Antibody variants against a Fis family transcriptional regulator

The target was a Fis family transcriptional regulator from Actinomycetes: MPSTLSDSDRTLLDFEARAPRSLGAKEESIRQELGLTPTRYYQRLNLLLESPDALAYAPQLVRRLRALRERG

The starting antibody Fv, with chains H: and L: each numbered sequentially (target residues carry no prefix), was: VH: EVQLVQSGAEVKKPGASVKVSCKASGYTFTRYFIHWVRQAPGQGLEWIGGILALFDVAFYRRKFQGRVTMTADTSTSTVYMELSSLRSEDTAVYYCARTGDSEHLALEYWGQGTLVTVSS VL: DVQVTQSPSSLSASVGDRVTITCRSSQSLEDSDGNNYLSWYLHKPGKAPQLLIYEASFRASGVPDRFSGSGSGTDFTLTISSLQPEDFATYYCQQDGDDPWTFGQGTKVEIK

Structure prediction before any mutation:
Amino acid sequence: MPSTLSDSDRTLLDFEARAPRSLGAKEESIRQELGLTPTRYYQRLNLLLESPDALAYAPQLVRRLRALRERG
Amino acid sequence: EVQLVQSGAEVKKPGASVKVSCKASGYTFTRYFIHWVRQAPGQGLEWIGGILALFDVAFYRRKFQGRVTMTADTSTSTVYMELSSLRSEDTAVYYCARTGDSEHLALEYWGQGTLVTVSS
Amino acid sequence: DVQVTQSPSSLSASVGDRVTITCRSSQSLEDSDGNNYLSWYLHKPGKAPQLLIYEASFRASGVPDRFSGSGSGTDFTLTISSLQPEDFATYYCQQDGDDPWTFGQGTKVEIK
Repeated sequence: MPSTLSDSDRTLLDFEARAPRSLGAKEESIRQELGLTPTRYYQRLNLLLESPDALAYAPQLVRRLRALRERG
Repeated sequence: EVQLVQSGAEVKKPGASVKVSCKASGYTFTRYFIHWVRQAPGQGLEWIGGILALFDVAFYRRKFQGRVTMTADTSTSTVYMELSSLRSEDTAVYYCARTGDSEHLALEYWGQGTLVTVSS
Repeated sequence: DVQVTQSPSSLSASVGDRVTITCRSSQSLEDSDGNNYLSWYLHKPGKAPQLLIYEASFRASGVPDRFSGSGSGTDFTLTISSLQPEDFATYYCQQDGDDPWTFGQGTKVEIK
């Protein structure tokens, strides 16, 4: 069955695409803009990397993050 | 198949540092958080922090900020937790643990534990 | 910090008994999607903790059906429907709804 992106999933992907480079600023923005703890943010983002819908929505971002994972 | 294997027991004096390793196997190392949890004698479980190598991020409980460092070596699939300025209160069994495969953050896979004893 | 408090601190029970343990959170652990960020673990001396229940009510892989979790918001319960000899251990609830993650003080289940 195909998976579907929620509005919050799309918001999370959009945030990652524009996120500050400073880790401290990014973590604060995650809390303030997304209402997530940084730990939950990264867990959800990591799981979205497997989603065909996430790839379709943000192909450049998802491919870049998947490429980073291949090194591990 | 997921395994987390920790380094052996350590005995340290107050003021020293300890570095505990946690070698992961059976999964894509960079995709999952590794967290550290300790249990002092006669006490409950205490979360120390966690690290996710994919994004090169680590989070620490405030009481350990400045004394704890977590690092990951992707070439060996190993996480390290270093705790400095040791005190007798740091005597505990230290566990590494990985989150589960789904969206939840619960700690599904655990290392065998490493006893760290701090004595004068 | 979010505190989670277990009750009771200890209990004595016999094989076959129904056991309930409660966990109360100082803040709601429920998110806007209805997820409840509360887990239950079993811990025996000399062994690593074992995850039993995640997100209040979902059994972890390989956990027997006699373990069930319920509750939402601030009040949660772990139930063992028929206590087995291997179930004598200390049980912990843990919240991951806010940082830092915190554990309850534990409930020691002892043989009567």

All structures and binding outcomes below were predicted by computation, and none was measured.

Step 1. The starting design, as the first template, received H:leucine 52 to tryptophan and H:leucine 105 to tryptophan. H:Leu52 had rested on Tyr42, and H:Leu105 on Thr39, Arg40 and Gln43. The variant ranked far lower and was dropped. It could not be placed reliably on the target, perhaps because one or both indole rings were too bulky.

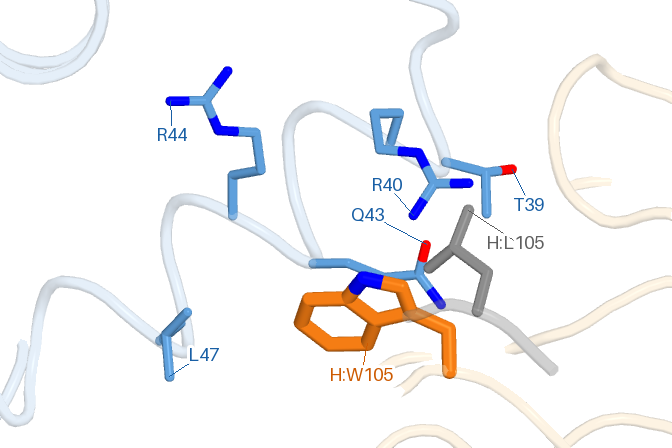
H:leucine 105 to tryptophan near Thr39, Arg40 and Gln43, with the old side chain gray, the new one orange and target residues blue. Here and below, any dashes link polar atoms that lie close in one sampled model; only those that persist from model to model count as bonds in the text.

Step 2. H:leucine 105 to lysine was paired with L:aspartate 99 to isoleucine. The leucine had lain against Thr39, Arg40 and Gln43, while the aspartate touched Thr37 and formed a salt bridge with target Arg31. This pair ranked lower and was discarded. H:Lys105 found no stable contact, L:Ile99 only grazed Arg31 and Thr39, and L:Trp101 left Thr39. A positive charge near Arg40 and the missing carboxylate may both have contributed.

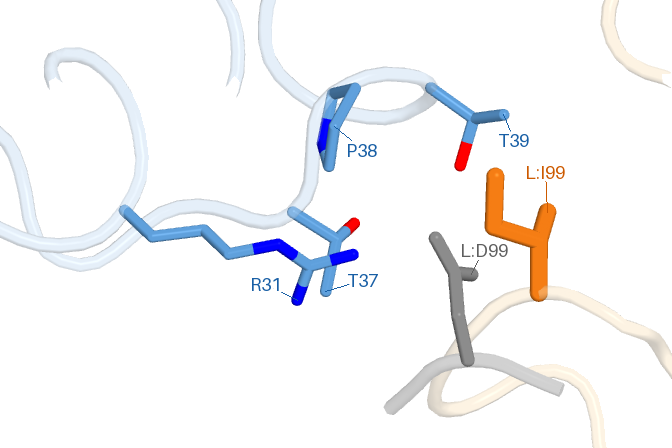
L:aspartate 99 to isoleucine, with target Arg31, Thr37 and Thr39.

Step 3. The mutations were H:valine 57 to alanine and L:tyrosine 37 to methionine. The valine had touched Leu23 and Tyr42, and the tyrosine Arg40. A lower rank left the template unchanged. No dependable binding geometry emerged, so lost packing was only a plausible cause.

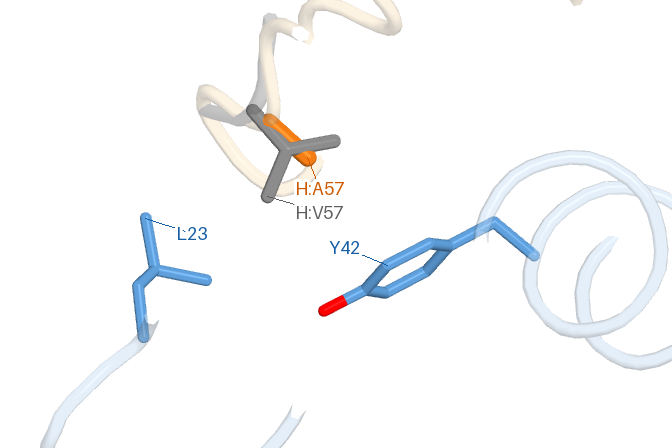
H:valine 57 to alanine, with target Leu23 and Tyr42.

Step 4. H:phenylalanine 55 to serine accompanied L:aspartate 99 to serine. The ring had sat against Tyr42, Leu45 and Leu65, and the aspartate against Arg31 and Thr37. The variant ranked far lower and was set aside. Its placement was uncertain, but a small polar serine probably could not cover the ring's hydrophobic patch.

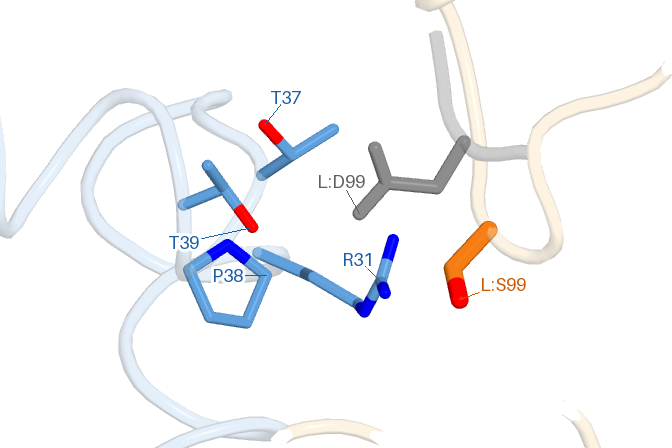
L:aspartate 99 to serine, beside target Arg31 and Thr37.

Step 5. Next came L:aspartate 96 to glutamine and L:aspartate 99 to tyrosine. The aspartates had formed salt bridges with Arg40 and Arg31, respectively. The result ranked far lower, and the template stood. The complex could not be modelled with confidence; removing negative charge opposite these arginines was a likely cause.

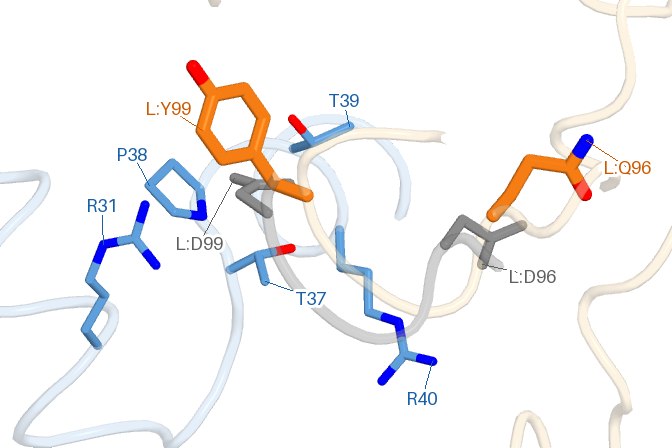
L:aspartate 96 to glutamine and L:aspartate 99 to tyrosine, with target Arg31 and Arg40.

Step 6. H:arginine 31 to lysine was combined with H:glycine 100 to alanine. The arginine had a salt bridge to Glu50 and a backbone hydrogen bond to Asn46, and lay near Arg69; the glycine grazed Gln43. The rank hardly moved, and neither mutation was kept. Lysine preserved those interactions, probably through its similar charge and reach, while alanine made no lasting contact. L:Asp99 lost its salt bridge without evident cost.

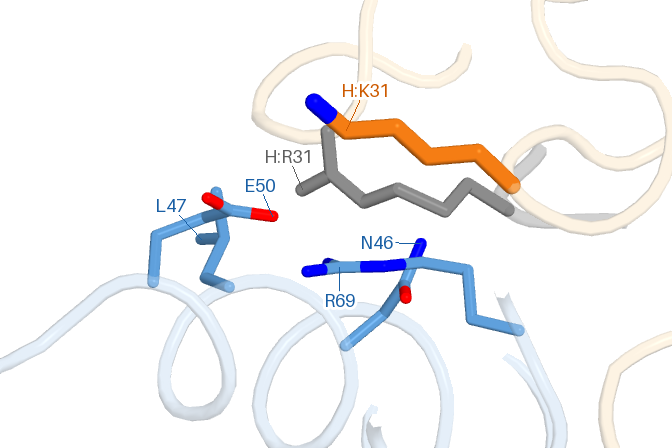
H:arginine 31 to lysine, with target Asn46, Glu50 and Arg69.

Step 7. The mutations were H:serine 102 to glycine and L:aspartate 98 to threonine. The serine had brushed Gln43 and Leu47, and the aspartate had paired with target Arg31. This variant ranked higher and became the template. H:Gly102 gained a backbone hydrogen bond to Gln43, whereas L:Thr98 lost the salt bridge and merely skimmed Thr37. Glycine may have let its loop settle closer to the target helix.

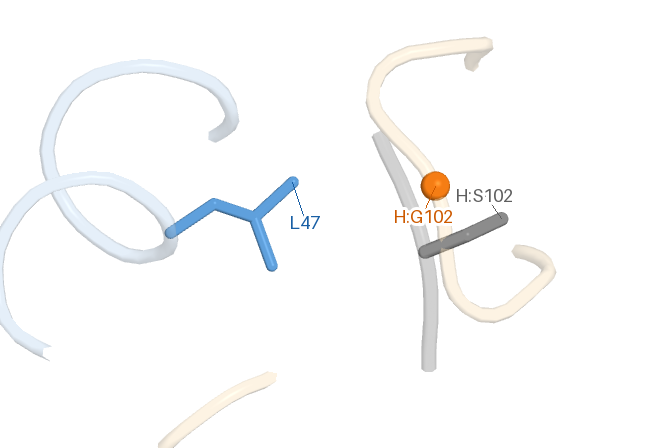
H:serine 102 to glycine, beside target Leu47.

Step 8. L:phenylalanine 58 to threonine came with L:glycine 97 to alanine. The phenylalanine had no persistent target contact, and the glycine lightly touched Thr37 and Arg40. The variant ranked about level with the template, which was retained. Contacts were unchanged, suggesting that both mutations were peripheral.

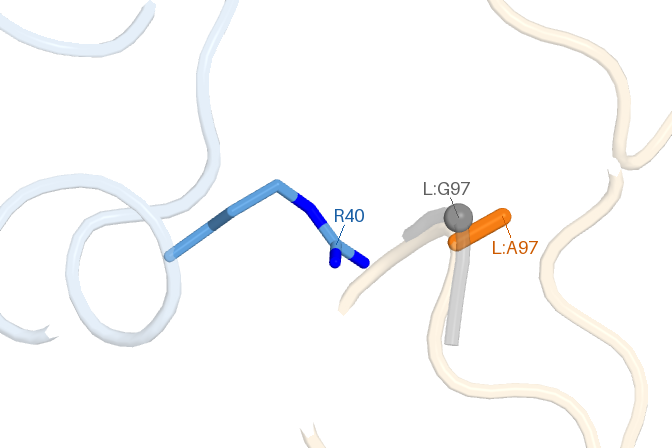
L:glycine 97 to alanine, beside target Arg40.

Step 9. H:glutamate 103 to tryptophan joined H:leucine 105 to glutamine. The glutamate had paired with Arg44 and touched Leu47, close to the like-charged Asp9; the leucine covered Thr39, Arg40 and Gln43. Ranking about the same, the pair was not adopted. H:Trp103 lay against Arg44, Leu47 and Leu48, and H:Gln105 hydrogen-bonded to Thr39 and Arg40. These contacts may have offset the lost salt bridge.

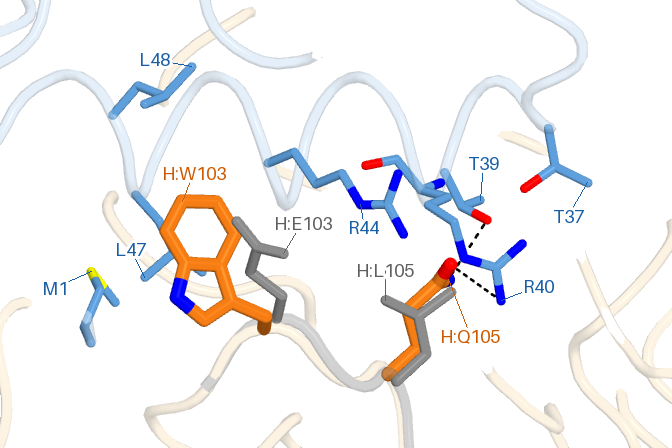
H:glutamate 103 to tryptophan and H:leucine 105 to glutamine, with target Thr39, Arg40, Arg44 and Leu47.

Step 10. This step made H:phenylalanine 55 to valine and H:leucine 105 to serine. The ring had contacted Tyr42, Leu45 and Leu65, and the leucine Thr39, Arg40 and Gln43. The design ranked far lower and was dropped. No reliable arrangement was predicted; shrinking both side chains probably removed too much buried surface.

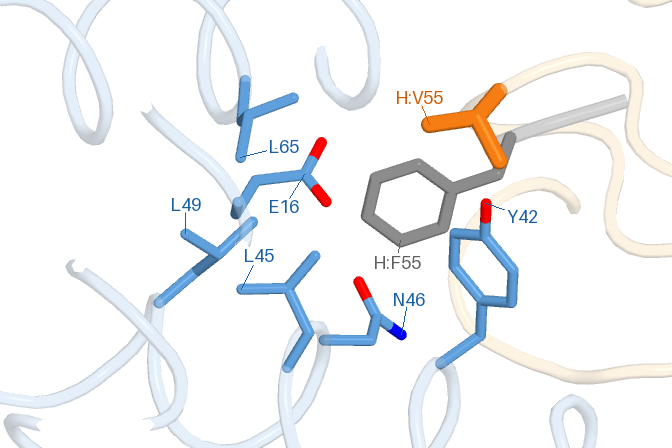
H:phenylalanine 55 to valine, with target Tyr42, Leu45 and Leu65.

Step 11. H:phenylalanine 33 to tryptophan was paired with H:leucine 54 to alanine. The phenylalanine had touched Thr39 and Tyr42, and the leucine Leu68 and Arg69. The pair ranked higher and was carried forward. H:Trp33 contacted Thr39 and Gln43 and hydrogen-bonded to the Thr39 backbone, while H:Ala54 kept only Arg69. H:Thr30 gained a backbone hydrogen bond to Asn46, and H:Tyr32 reached Leu47. The indole NH, a donor that phenylalanine lacks, plausibly helped, although neither mutation was tested alone.

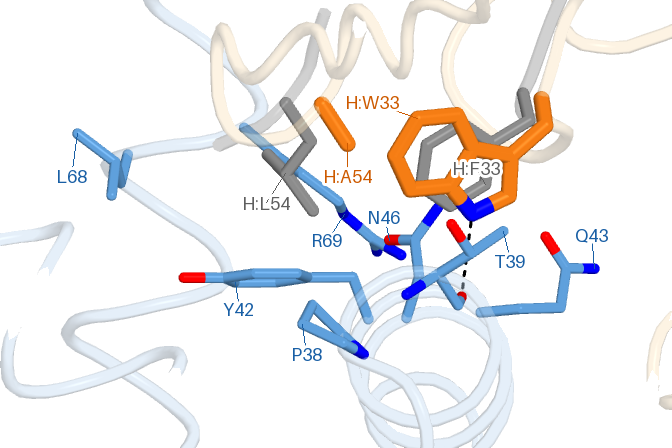
H:phenylalanine 33 to tryptophan and H:leucine 54 to alanine, with target Thr39, Tyr42, Gln43 and Arg69.

Step 12. The template received H:phenylalanine 59 to tryptophan and L:glycine 97 to leucine. The phenylalanine had met Glu27, Pro38 and Tyr42, and the glycine grazed Thr37 and Arg40. The variant ranked lower and was discarded. H:Trp59 touched Pro38 and Thr39 but left Glu27 and Tyr42, while L:Leu97 remained marginal. The larger ring may have fitted this surface less well.

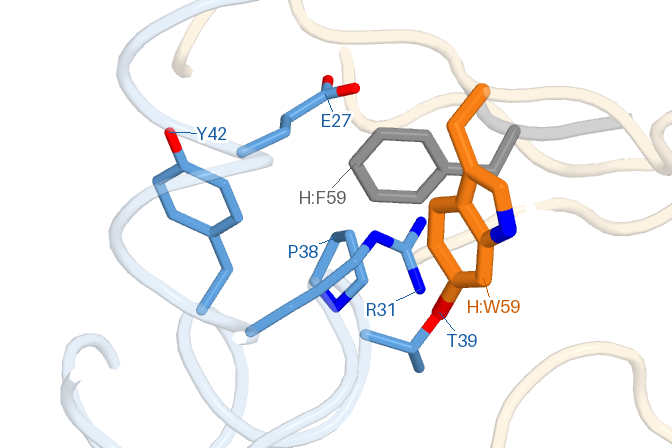
H:phenylalanine 59 to tryptophan, with target Glu27, Pro38 and Tyr42.

Step 13. H:arginine 31 to histidine accompanied H:glycine 102 to phenylalanine. The arginine had paired with Glu50, and the two residues had backbone hydrogen bonds to Asn46 and Gln43, respectively. The rank was lower, so the template stayed. Both backbone bonds survived, but H:His31 touched Arg69 and no longer met Glu50. The lost salt bridge was a likely cost, and the new phenyl ring added no contact.

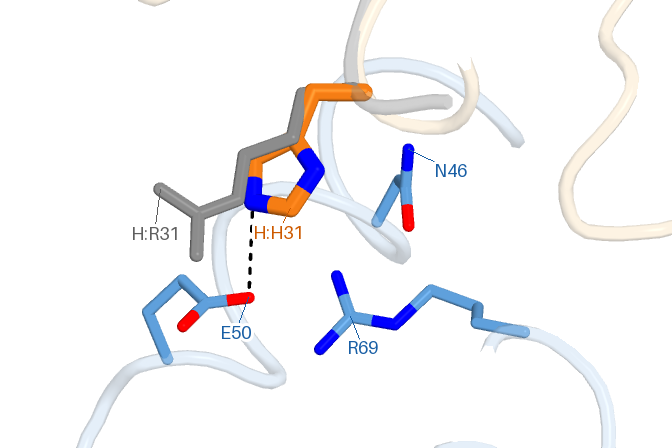
H:arginine 31 to histidine, with target Asn46, Glu50 and Arg69.

Step 14. Next were H:leucine 52 to tyrosine and H:glycine 102 to proline. The leucine had rested on Tyr42, and the glycine had bonded to Gln43. This combination ranked lower and was not kept. H:Tyr52 added a hydrogen bond to Asn46, and H:Pro102 a contact with Leu47, but H:Thr30 lost its bond to Asn46 and H:Tyr32 left Leu47. These mixed changes did not clearly explain the result.

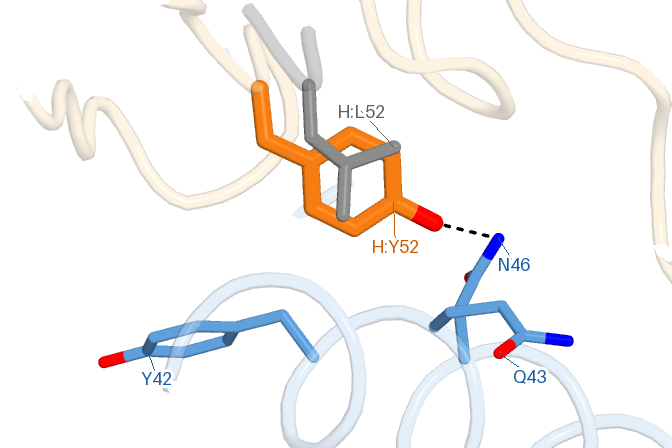
H:leucine 52 to tyrosine, with target Tyr42, Gln43 and Asn46.

Step 15. L:tyrosine 37 to arginine was combined with L:glycine 97 to aspartate. The tyrosine had lain along Arg40 and hydrogen-bonded to Arg44; the glycine brushed Thr37 and Arg40. The variant ranked far lower and was set aside. L:Arg37 put positive charge against Arg40, and L:Asp97 only grazed Thr37. Arg44 lost the tyrosine's bond and traded its salt bridge with H:Glu103 for one with L:Asp33. Repulsion probably unsettled this basic patch.

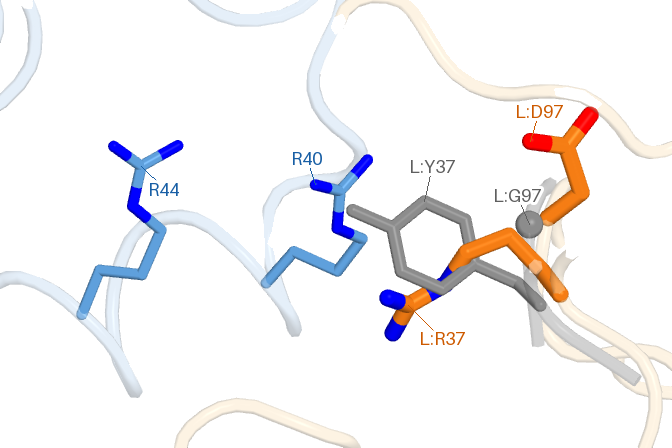
L:tyrosine 37 to arginine and L:glycine 97 to aspartate, with target Arg40 and Arg44.

Step 16. The mutations were L:phenylalanine 58 to threonine and L:threonine 98 to aspartate. The phenylalanine had no stable contact, and L:Thr98 skimmed Thr37. Ranking higher, this design became the template. L:Asp98 restored the salt bridge to target Arg31, and H:Arg31 gained a backbone hydrogen bond to Gln43. The aspartate was the likelier cause, since L:Thr58 made no lasting contact and had been part of a neutral pair in step 8. By inference, the gain in step 7 came from its glycine.

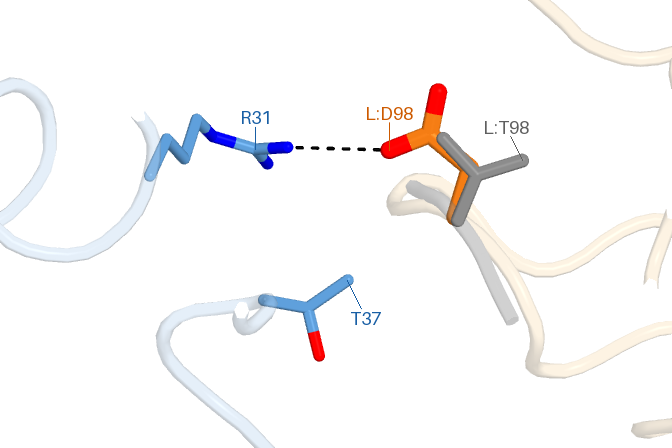
L:threonine 98 to aspartate, with target Arg31 and Thr37.

Step 17. H:tyrosine 32 to histidine joined H:alanine 54 to leucine. The tyrosine had lightly touched Gln43, Asn46 and Leu47, and the alanine had met Arg69. The rank was essentially unchanged, and the template stood. H:Leu54 reached Asn46, Leu68 and Arg69, but H:His32 held no contact, and H:Thr30 and H:Arg31 lost backbone bonds to Asn46 and Gln43, respectively. Gains and losses may have cancelled.

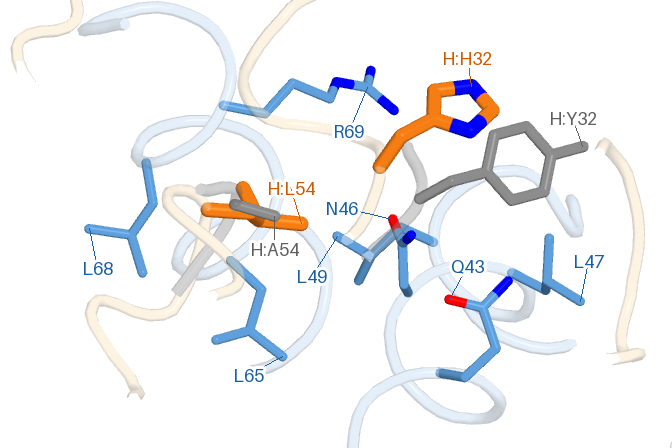
H:tyrosine 32 to histidine and H:alanine 54 to leucine, with target Asn46, Leu47, Leu68 and Arg69.

Step 18. H:phenylalanine 59 to isoleucine was paired with L:tyrosine 37 to tryptophan. The phenylalanine had contacted Glu27, Pro38 and Tyr42, and the tyrosine Arg40 and Arg44. The pair ranked lower and was dropped. H:Ile59 retained only Pro38, while L:Trp37 stayed on Arg40 without the hydrogen bond to Arg44. Either loss could have been responsible.

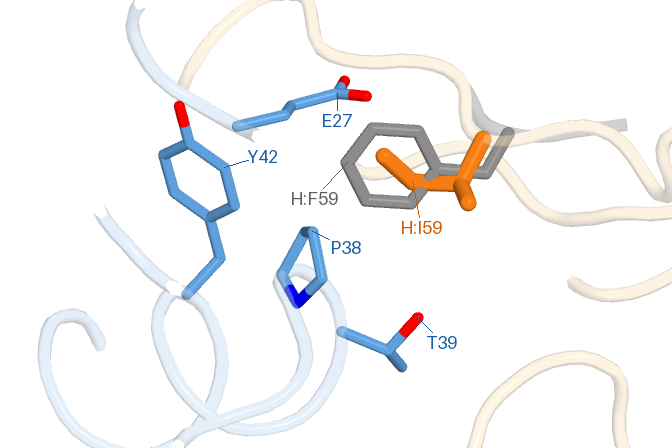
H:phenylalanine 59 to isoleucine, with target Glu27, Pro38 and Tyr42.

The best design came from step 16 and ranked far higher than the start, with a confidently predicted interface. It carried H:phenylalanine 33 to tryptophan, H:leucine 54 to alanine, H:serine 102 to glycine and L:phenylalanine 58 to threonine.

Its sequence was: VH: EVQLVQSGAEVKKPGASVKVSCKASGYTFTRYWIHWVRQAPGQGLEWIGGILAAFDVAFYRRKFQGRVTMTADTSTSTVYMELSSLRSEDTAVYYCARTGDGEHLALEYWGQGTLVTVSS VL: DVQVTQSPSSLSASVGDRVTITCRSSQSLEDSDGNNYLSWYLHKPGKAPQLLIYEASTRASGVPDRFSGSGSGTDFTLTISSLQPEDFATYYCQQDGDDPWTFGQGTKVEIK

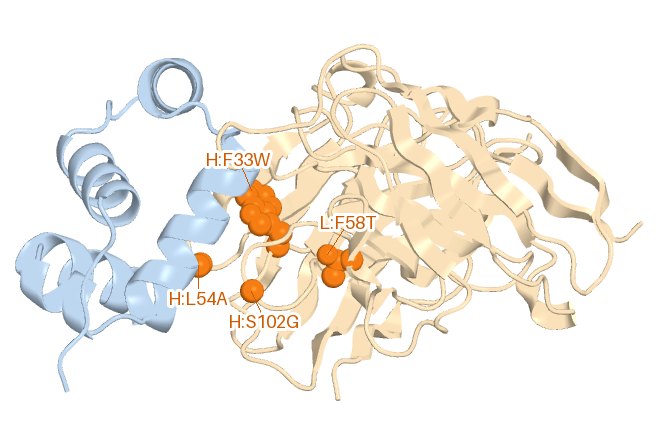
The final complex, with the target pale blue, the binder pale orange and side chains that differ from the start as orange spheres.

The predictions favored hydrophobic cover around target Tyr42: phenylalanine at H:55, extending to Leu45, Leu49 and Leu65, phenylalanine at H:59 beside Pro38, and aliphatic side chains at H:52 and H:57. Along Thr39 and Gln43, they favored tryptophan at H:33, glycine at H:102 and a medium-sized, uncharged residue at H:105. Charged target residues were best met by complementary partners, with aspartates at L:96, L:98 and L:99 facing Arg40 and Arg31, tyrosine at L:37 spanning Arg40 and Arg44, and arginine or lysine at H:31 facing Glu50. Positions H:54, H:103 and L:58 appeared more tolerant.

Because mutations came in pairs, these individual preferences remained inferences. The predictions argued against shrinking H:55, enlarging H:52, replacing the phenyl ring at H:59, removing the light-chain aspartates and placing positive charge beside Arg40.